The target is 6-carboxy-5,6,7,8-tetrahydropterin synthase from Pseudomonadota, modelled with this sequence: MFELSQTFAFDAAHTLKRQVSPEEAAGSRRIHGHTYTAEVIVRGERQADSGMVVDLAELRAVIAGIRNQLDHHFLDEVAGLGAPTLENLCVFIHERARQQIPQVSAVVVSRAAGDRCEYRPGPDHGAAA

The starting design is a minibinder of 79 residues: GEESMREILDIPKDSKFFERLREQFKVLDILRPNNTAFLVVMDKDGYEYRVAVHMDDDGDISSVRVYDPKTGVTRERRR

This is the structural model for those sequences.
């Protein structure tokens, strides 16, 4: 069994909900933002004809599509994400990557201050072994 | 409304995007990680918009995205 991975970075923000008067709105912090790094991990055996677990060019293309949904966005606007937590980012990226590349086994999302989340779903009991 | 979103999306050929934005809208907050500026702005009628401005390596604006949280509409313009 081999594991391959690719990383990507994206800049995203989310808003903080505050109940303030319009006069108090100036100077209130409304935006929380980060530069995130995500790692998409695939796991499998080499295919006999290609010698590859997956085609890394295909993995890059899938990642680019996911990155386009997150980079330069307020995460509040990203459908299907929910609350803008590291956990939800991991799940969001994993679900969309795995839809195109079934060998996606894990996602790691990190941000500054050393915050890191790894999402590695358990064995797929429904999958053909 | 729609007119405010169109004004936000008007990317000038010079470097005066933020000056014009501050003249037409009240900037309630701004955060600038790396090459993206994230803003919350308010129009003259009190409606708020969330704006993301992406800049290239030369500091020129390459795209502007605006999200209207009241309608859920997102619009983007690339240079």
């Amino acid at each position: 069994m081999f594991e391959l991975s690719q990383t990507f970075a994206f800049d995203a923000a989310h808003t903080l909900k505050r109940q303030v008067s319009p006069e108090e709105a100036a100077g209130s912090r409304r935006i929380h933002g980060h530069t995130y790094t995500a790692e998409v991990i695939v796991r499998g055996e080499r295919q006999a004809d290609s010698g590859m677990v997956v085609d890394l060019a295909e993995l890059r293309a899938v990642i680019a599509g996911i990155r386009n949904q997150l980079d330069h966005h307020f995460l509040d606007e990203v459908a299907g994400l929910g609350a803008p937590t590291l956990e939800n980012l991991c799940v969001f990226i994993h679900e969309r990557a795995r839809q195109q590349i079934p060998q996606v086994s894990a996602v790691v999302v990190s941000r500054a201050a050393g915050d890191r989340c790894e999402y590695r779903p358990g064995p797929d009991h429904g999958a053909a072994a | 409304g729609e007119e405010s979103m169109r004004e936000i999306l008007d990317i000038p050929k010079d470097s005066k995007f933020f000056e014009r934005l501050r003249e037409q809208f009240k900037v309630l907050d701004i955060l600038r990680p790396n090459n993206t500026a994230f803003l919350v702005v308010m129009d003259k009628d009190g409606y708020e918009y969330r704006v993301a401005v992406h800049m290239d390596d030369d500091g020129d604006i390459s795209s502007v995205r605006v999200y209207d949280p009241k309608t859920g509409v997102t619009r983007e313009r690339r240079r």

The site combines strand residues of the target (Asp11 to Ala13, Thr15, and Ile31 to Thr35), a basic loop bearing Arg29 and Arg30, an aromatic loop bearing His72, His73 and Phe74, and the acidic helical residues Asp76 and Glu77. The binder meets this surface mainly with its own strands. All structures and binding outcomes described here are computed, and none comes from an assay. Each trial makes a swap in the parent, the best design up to that point.

## Trial 1: Pro33 to valine

Valine in place of Pro33, in the binder's first strand, is predicted to bind far better, and this variant becomes the parent. Proline only grazes target Asp11 and Thr35, whereas valine rests against Asp11, Gly33 and His34. Binder Thr74 also gains a hydrogen bond to target Glu77. Valine probably helps both by fitting the surface and by favoring a strand conformation, which proline tends to disrupt.

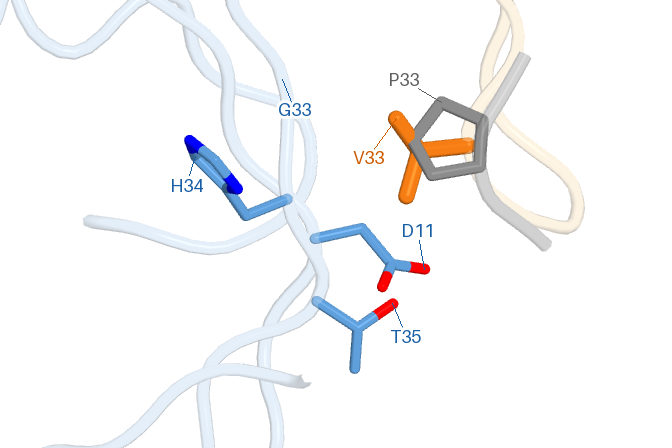
Valine (orange) in place of Pro33 (gray), with target Asp11, Gly33, His34 and Thr35 (blue). Each close-up shows one of several predicted models, with close polar atoms joined by dashes; the discussion ignores those that don't recur across predictions.

## Trial 2: Asn34 to arginine

Arginine in place of Asn34, in a binder loop, is predicted to be tolerated, leaving the parent unchanged. Hydrogen bonds to target Asp11 and Thr35 give way to a salt bridge with Asp11, apparently an even exchange.

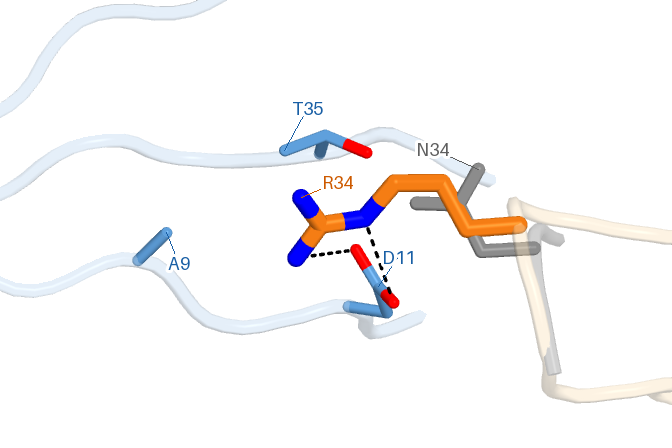
Arginine in place of Asn34, near target Asp11 and Thr35.

## Trial 3: Leu31 to asparagine

Asparagine in place of Leu31, in the first strand, ranks level with the parent and is not kept. Leucine lies along target Ile31, His32 and Gly33, while asparagine reaches only Ile31. The broader nonpolar contact seems to add little.

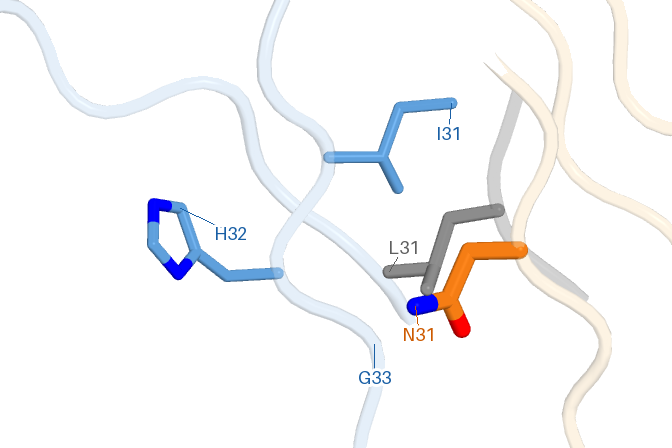
Asparagine in place of Leu31, beside target Ile31, His32 and Gly33.

## Trial 4: His54 to threonine

With threonine in place of His54, in the third strand, the predicted effect is neutral and the parent stands. Threonine still touches target His72 but lacks histidine's hydrogen bond to it, suggesting that this bond is dispensable.

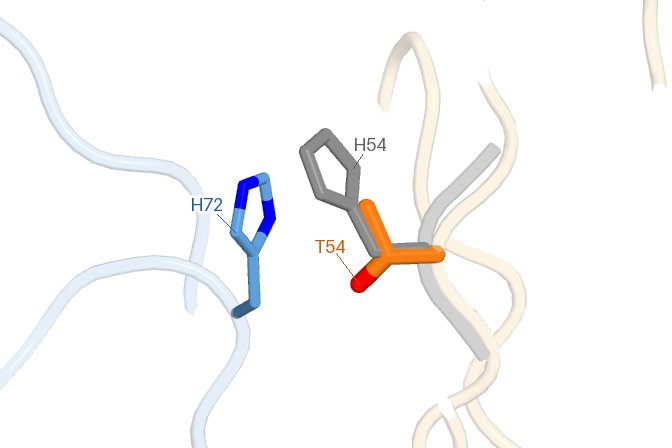
Threonine in place of His54, with target His72.

## Trial 5: Phe38 to tryptophan

Tryptophan in place of Phe38, in the second strand, is predicted to bind worse and is set aside. Phenylalanine sits among target Ala12, Ala13, Ile31, His72, His73 and Phe74. Tryptophan keeps these neighbors, reaches Asp11 and hydrogen bonds to the His73 backbone, but binder Asp29 loses its contacts with target Arg29 and Arg30. The larger ring may fit only by shifting its surroundings.

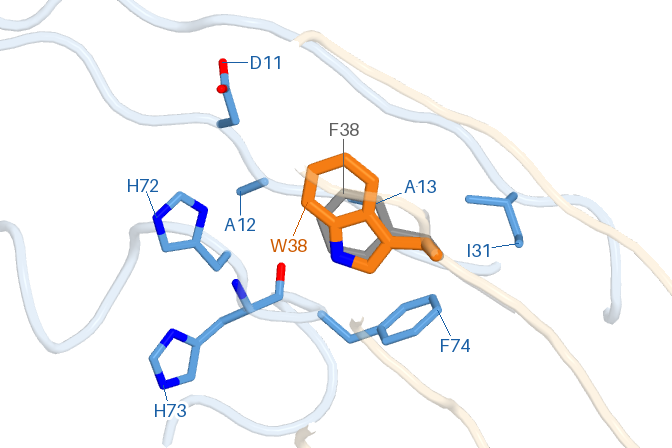
Tryptophan in place of Phe38, among target Ala12, Ala13, Ile31 and His72 to Phe74.

## Trial 6: Tyr67 to phenylalanine

Phenylalanine in place of Tyr67, in the fourth strand, ranks about the same and is not adopted. The ring stays against target Glu77 but no longer meets Asp76, so the hydroxyl appears to contribute little.

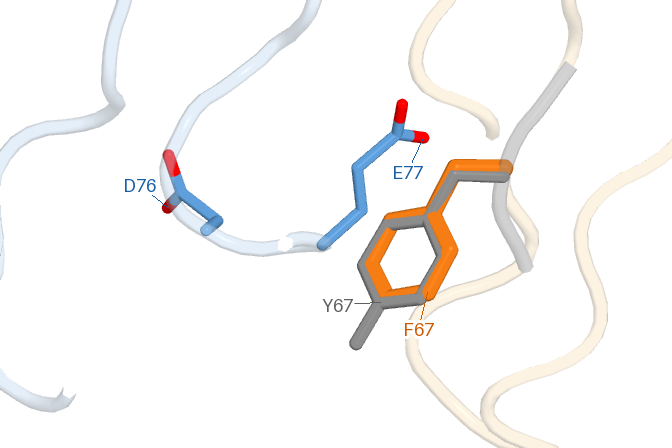
Phenylalanine in place of Tyr67, near target Asp76 and Glu77.

## Trial 7: Phe38 to leucine

Leucine in place of Phe38 is predicted to be severely damaging and is rejected. The binder can no longer be placed reliably on the target, so its contacts cannot be compared. A smaller, branched side chain plausibly fails to fill the space that a flat ring occupies between the target's strands and aromatic loop.

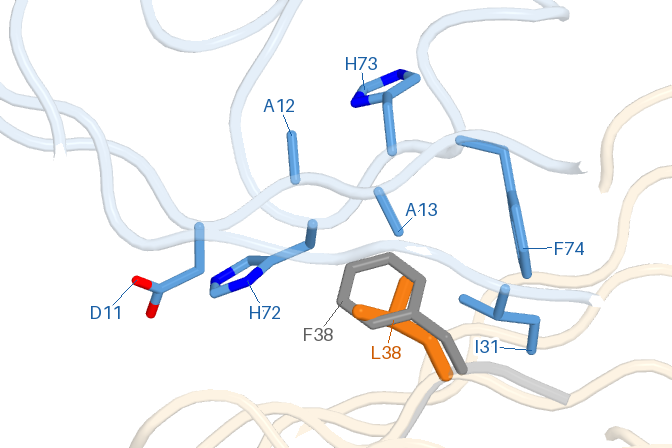
Leucine in place of Phe38, with target Ala12, Ala13, Ile31 and His72 to Phe74.

## Trial 8: Leu31 to histidine

Histidine in place of Leu31 is predicted to be tolerated, without displacing the parent. It retains contact with target Ile31 and Gly33 but loses His32, again suggesting a permissive position. Binder Asp29 sheds the same contacts as it does with tryptophan at position 38, so those losses alone probably do not explain the tryptophan result.

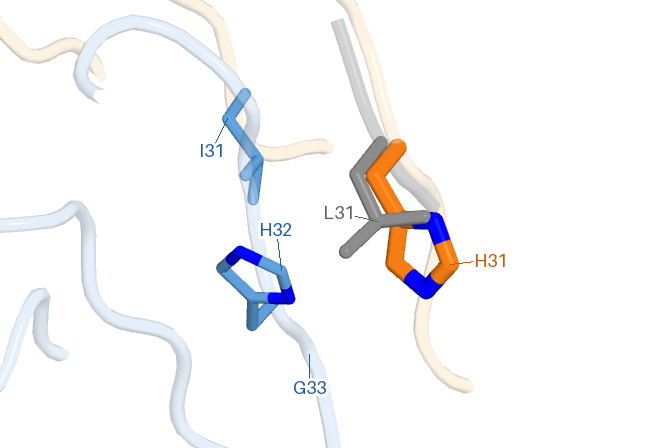
Histidine in place of Leu31, beside target Ile31, His32 and Gly33.

## Trial 9: Asp29 to leucine

Leucine in place of Asp29, in the first strand, ranks far worse and is discarded. Aspartate forms a salt bridge with target Arg29 and hydrogen bonds to the backbone of Arg30 and Ile31. Leucine lies against the same residues but cannot make these bonds, probably leaving backbone groups covered and unpaired. Binder Phe38 also loses target Ile31, and binder Glu48 switches from target Arg30 to Arg29.

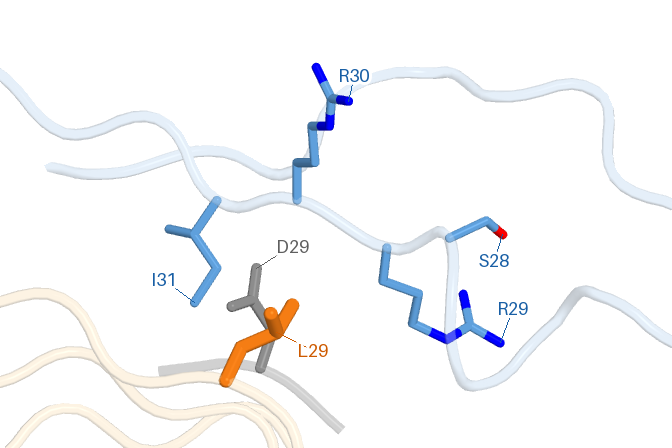
Leucine in place of Asp29, along target Ser28 to Ile31.

## Trial 10: Phe38 to tyrosine

For tyrosine in place of Phe38, the predicted effect is negative, and phenylalanine stays. Tyrosine preserves the ring contacts and adds a hydrogen bond to the backbone of target Asp11, while binder Asp29 again disengages from target Arg29 and Arg30. As with tryptophan, the new bond may not repay the cost of housing a larger, more polar ring.

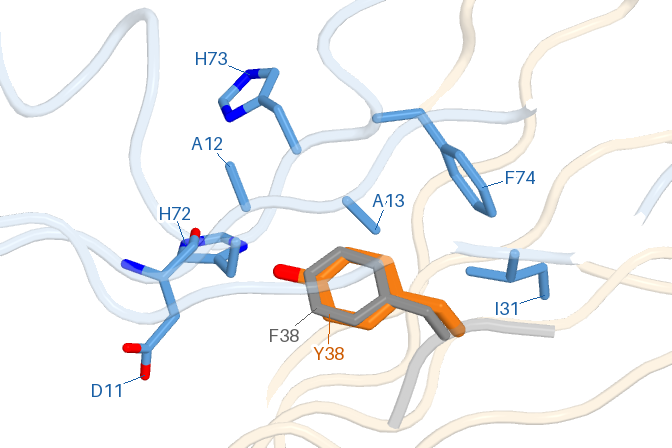
Tyrosine in place of Phe38, among target Asp11 to Ala13, Ile31 and His72 to Phe74.

## Trial 11: Arg50 to valine

Valine in place of Arg50, in the third strand, is predicted to bind about equally well and is not carried forward. It keeps contact with target Phe74 but gives up the hydrogen bond to Thr15 and the salt bridge with Asp76. Such polar links may yield little net benefit when water competes for them.

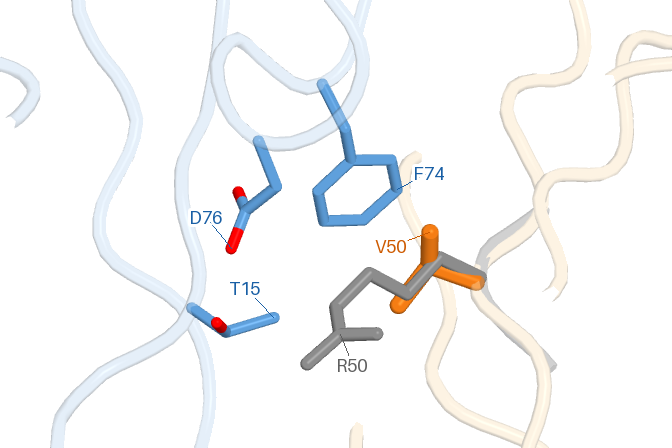
Valine in place of Arg50, with target Thr15, Phe74 and Asp76.

## Trial 12: Ile30 to lysine

Lysine in place of Ile30, in the first strand, ranks alongside the parent, which is retained. Isoleucine engages target Arg29 through a backbone hydrogen bond, whereas lysine merely brushes target Ile31. Neither side chain appears central to the interface.

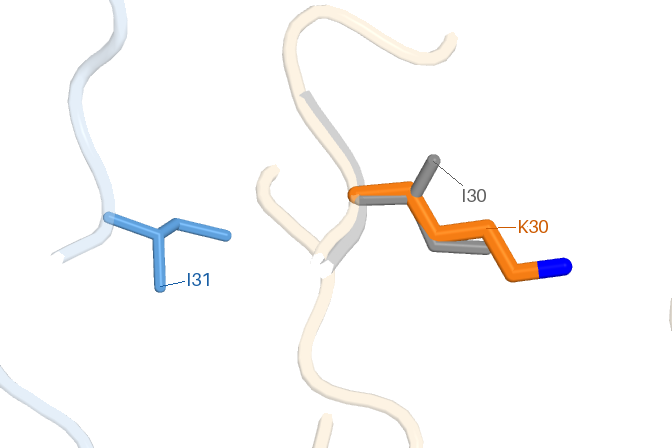
Lysine in place of Ile30, near target Ile31.

## Trial 13: Val40 to methionine

Methionine in place of Val40, in the second strand, is predicted to be tolerated but is not kept. It extends valine's contact with target Ile31 to Thr15, while the binder's salt bridges to target Arg29 and Arg30 lapse. The gain and losses may offset each other.

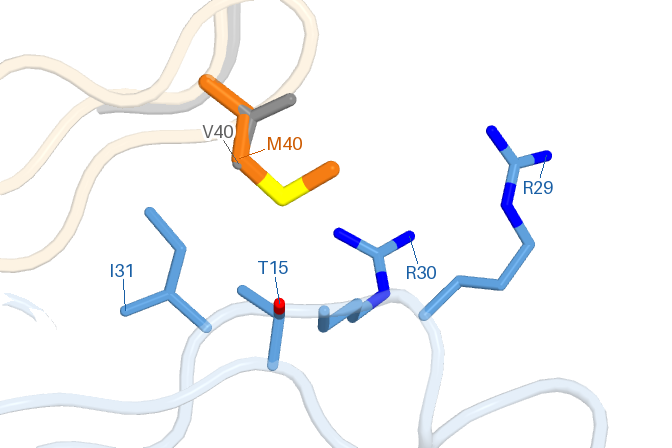
Methionine in place of Val40, with target Thr15 and Arg29 to Ile31.

## Trial 14: Glu48 to glycine

Glycine in place of Glu48, in the third strand, is predicted to destabilize the complex, and the swap is dropped. The salt bridge with target Arg30 disappears, as does the bond from binder Thr74 to target Glu77. Either the missing charge or a more flexible strand could be responsible.

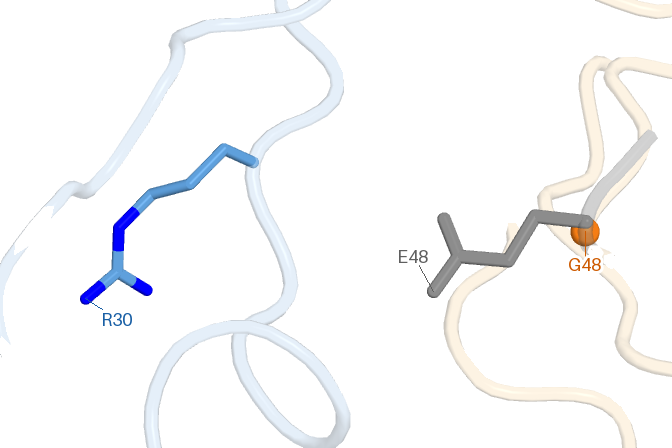
Glycine in place of Glu48, near target Arg30.

## Trial 15: Val40 to phenylalanine

Phenylalanine in place of Val40 ranks worse, so valine remains. The ring touches target Thr15 and Arg29 as well as Ile31, but binder Asp29 loses its salt bridge and its bond to the backbone of target Arg30. A rigid ring may crowd a space to which flexible methionine can adapt.

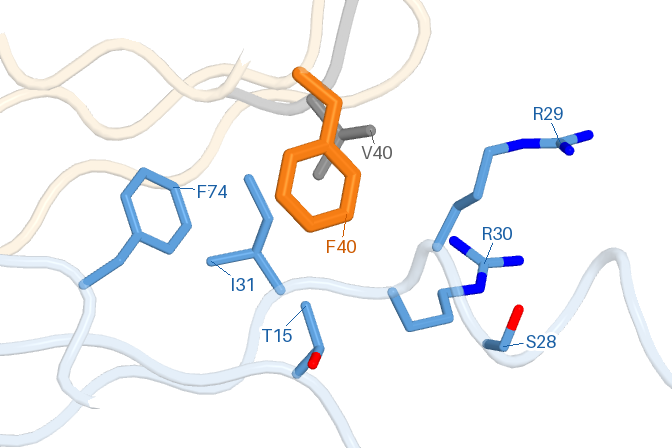
Phenylalanine in place of Val40, with target Thr15, Ser28 to Ile31, and Phe74.

## Trial 16: Asp29 to valine

Valine in place of Asp29 is predicted to be damaging and is rejected. It touches target Arg29 and Ile31 without aspartate's polar bonds, and binder Leu31 and Phe38 lose target Gly33 and Ile31, respectively. Since several tolerated variants lack the Asp29 salt bridge, hydrogen bonding to the target backbone is the likelier loss behind both the valine and leucine results.

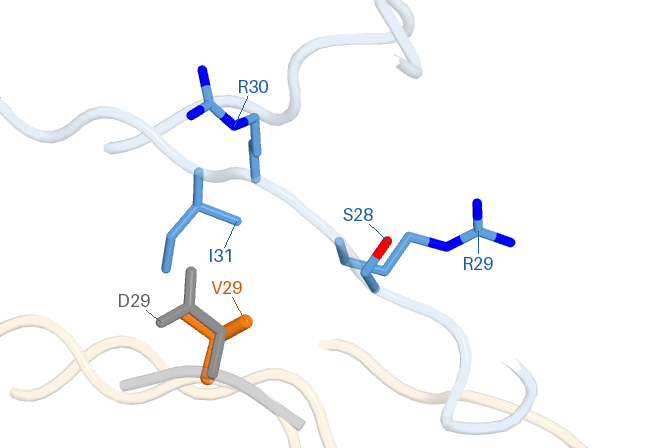
Valine in place of Asp29, along target Ser28 to Ile31.

## Trial 17: Arg65 to glutamine

Glutamine in place of Arg65, in the fourth strand, is predicted to bind worse and is not adopted. Contact with target His73 survives, but the hydrogen bond to the His72 backbone and the salt bridge with Glu77 do not. Arginine's reach, its charge or both probably matter here.

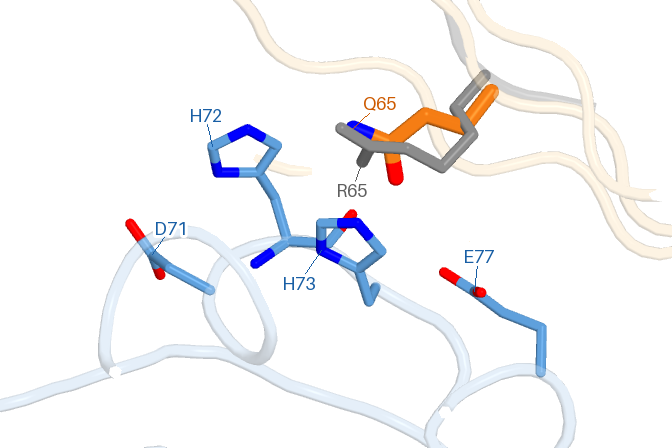
Glutamine in place of Arg65, near target His72, His73 and Glu77.

## Trial 18: Glu48 to glutamine

With glutamine in place of Glu48, the predicted effect is neutral and the parent is unchanged. Like glycine, glutamine loses the salt bridge with target Arg30 and makes no lasting contact. Glycine's penalty therefore seems to arise from poor support of the strand more than from lost charge.

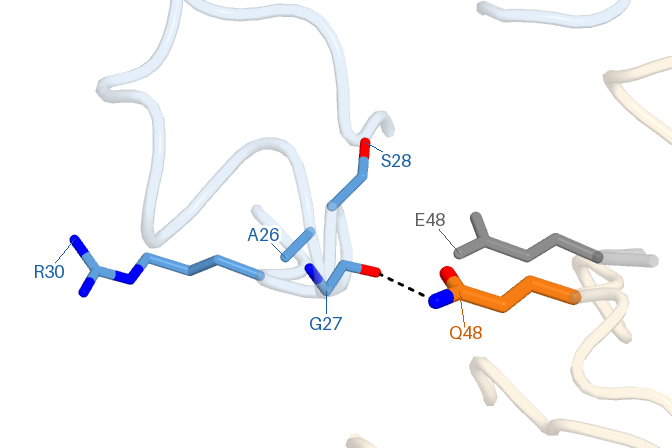
Glutamine in place of Glu48, with target Ala26 to Ser28 and Arg30.

## Trial 19: Tyr67 to glycine

Glycine in place of Tyr67 is predicted to be advantageous, and this variant becomes the parent. Tyrosine lies against target Asp76 and Glu77, whereas glycine scarcely meets Glu77. Binder Arg50 now forms a salt bridge with that glutamate, and binder Thr74 trades its hydrogen bond to it for a packing contact. Removing the ring, which phenylalanine retains, may let these neighbors settle against the acidic helix, outweighing any cost of glycine in a strand.

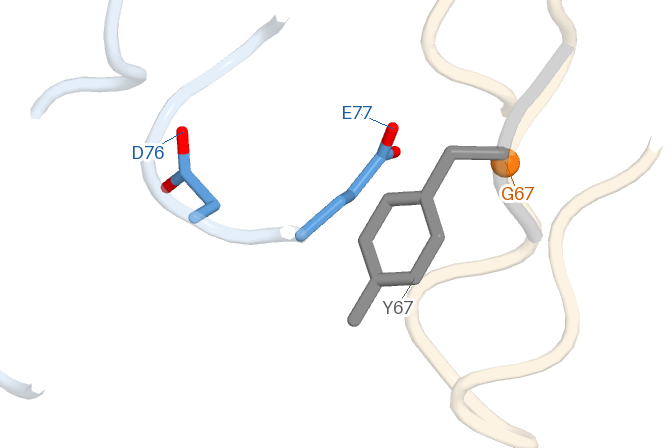
Glycine in place of Tyr67, near target Asp76 and Glu77.

## The resulting design

The best design carries valine in place of Pro33 and glycine in place of Tyr67. It ranks far better than the start, and its interface is predicted with confidence.

Its sequence is: GEESMREILDIPKDSKFFERLREQFKVLDILRVNNTAFLVVMDKDGYEYRVAVHMDDDGDISSVRVGDPKTGVTRERRR

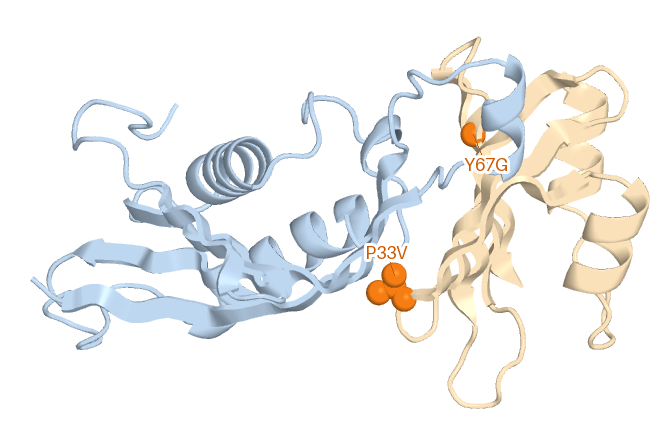
The final complex, with the target pale blue, the binder pale orange, and binder Val33 and Gly67 marked by orange spheres.

The predictions favor an interface built around binder Phe38 and Asp29. Position 38 suits a plain phenyl ring between the target's strands and aromatic loop, and position 29 a short polar side chain that accepts hydrogen bonds from the backbone at target Arg30 and Ile31. They also favor valine at position 33, against target Gly33 and His34, and arginine at 65, reaching the backbone of target His72. At position 67, glycine is preferred to an aromatic ring.

Binder positions 30, 31, 34, 50 and 54 tolerate the swaps tried, although Arg50 is tested only with Tyr67 present. The predictions disfavor proline at 33, nonpolar side chains at 29, smaller or larger replacements at 38, a rigid ring at 40 and glycine at 48, where glutamate or glutamine serves. On this surface, modelled binding appears to depend more on fit and on pairing with the target backbone than on extra bulk or any single salt bridge.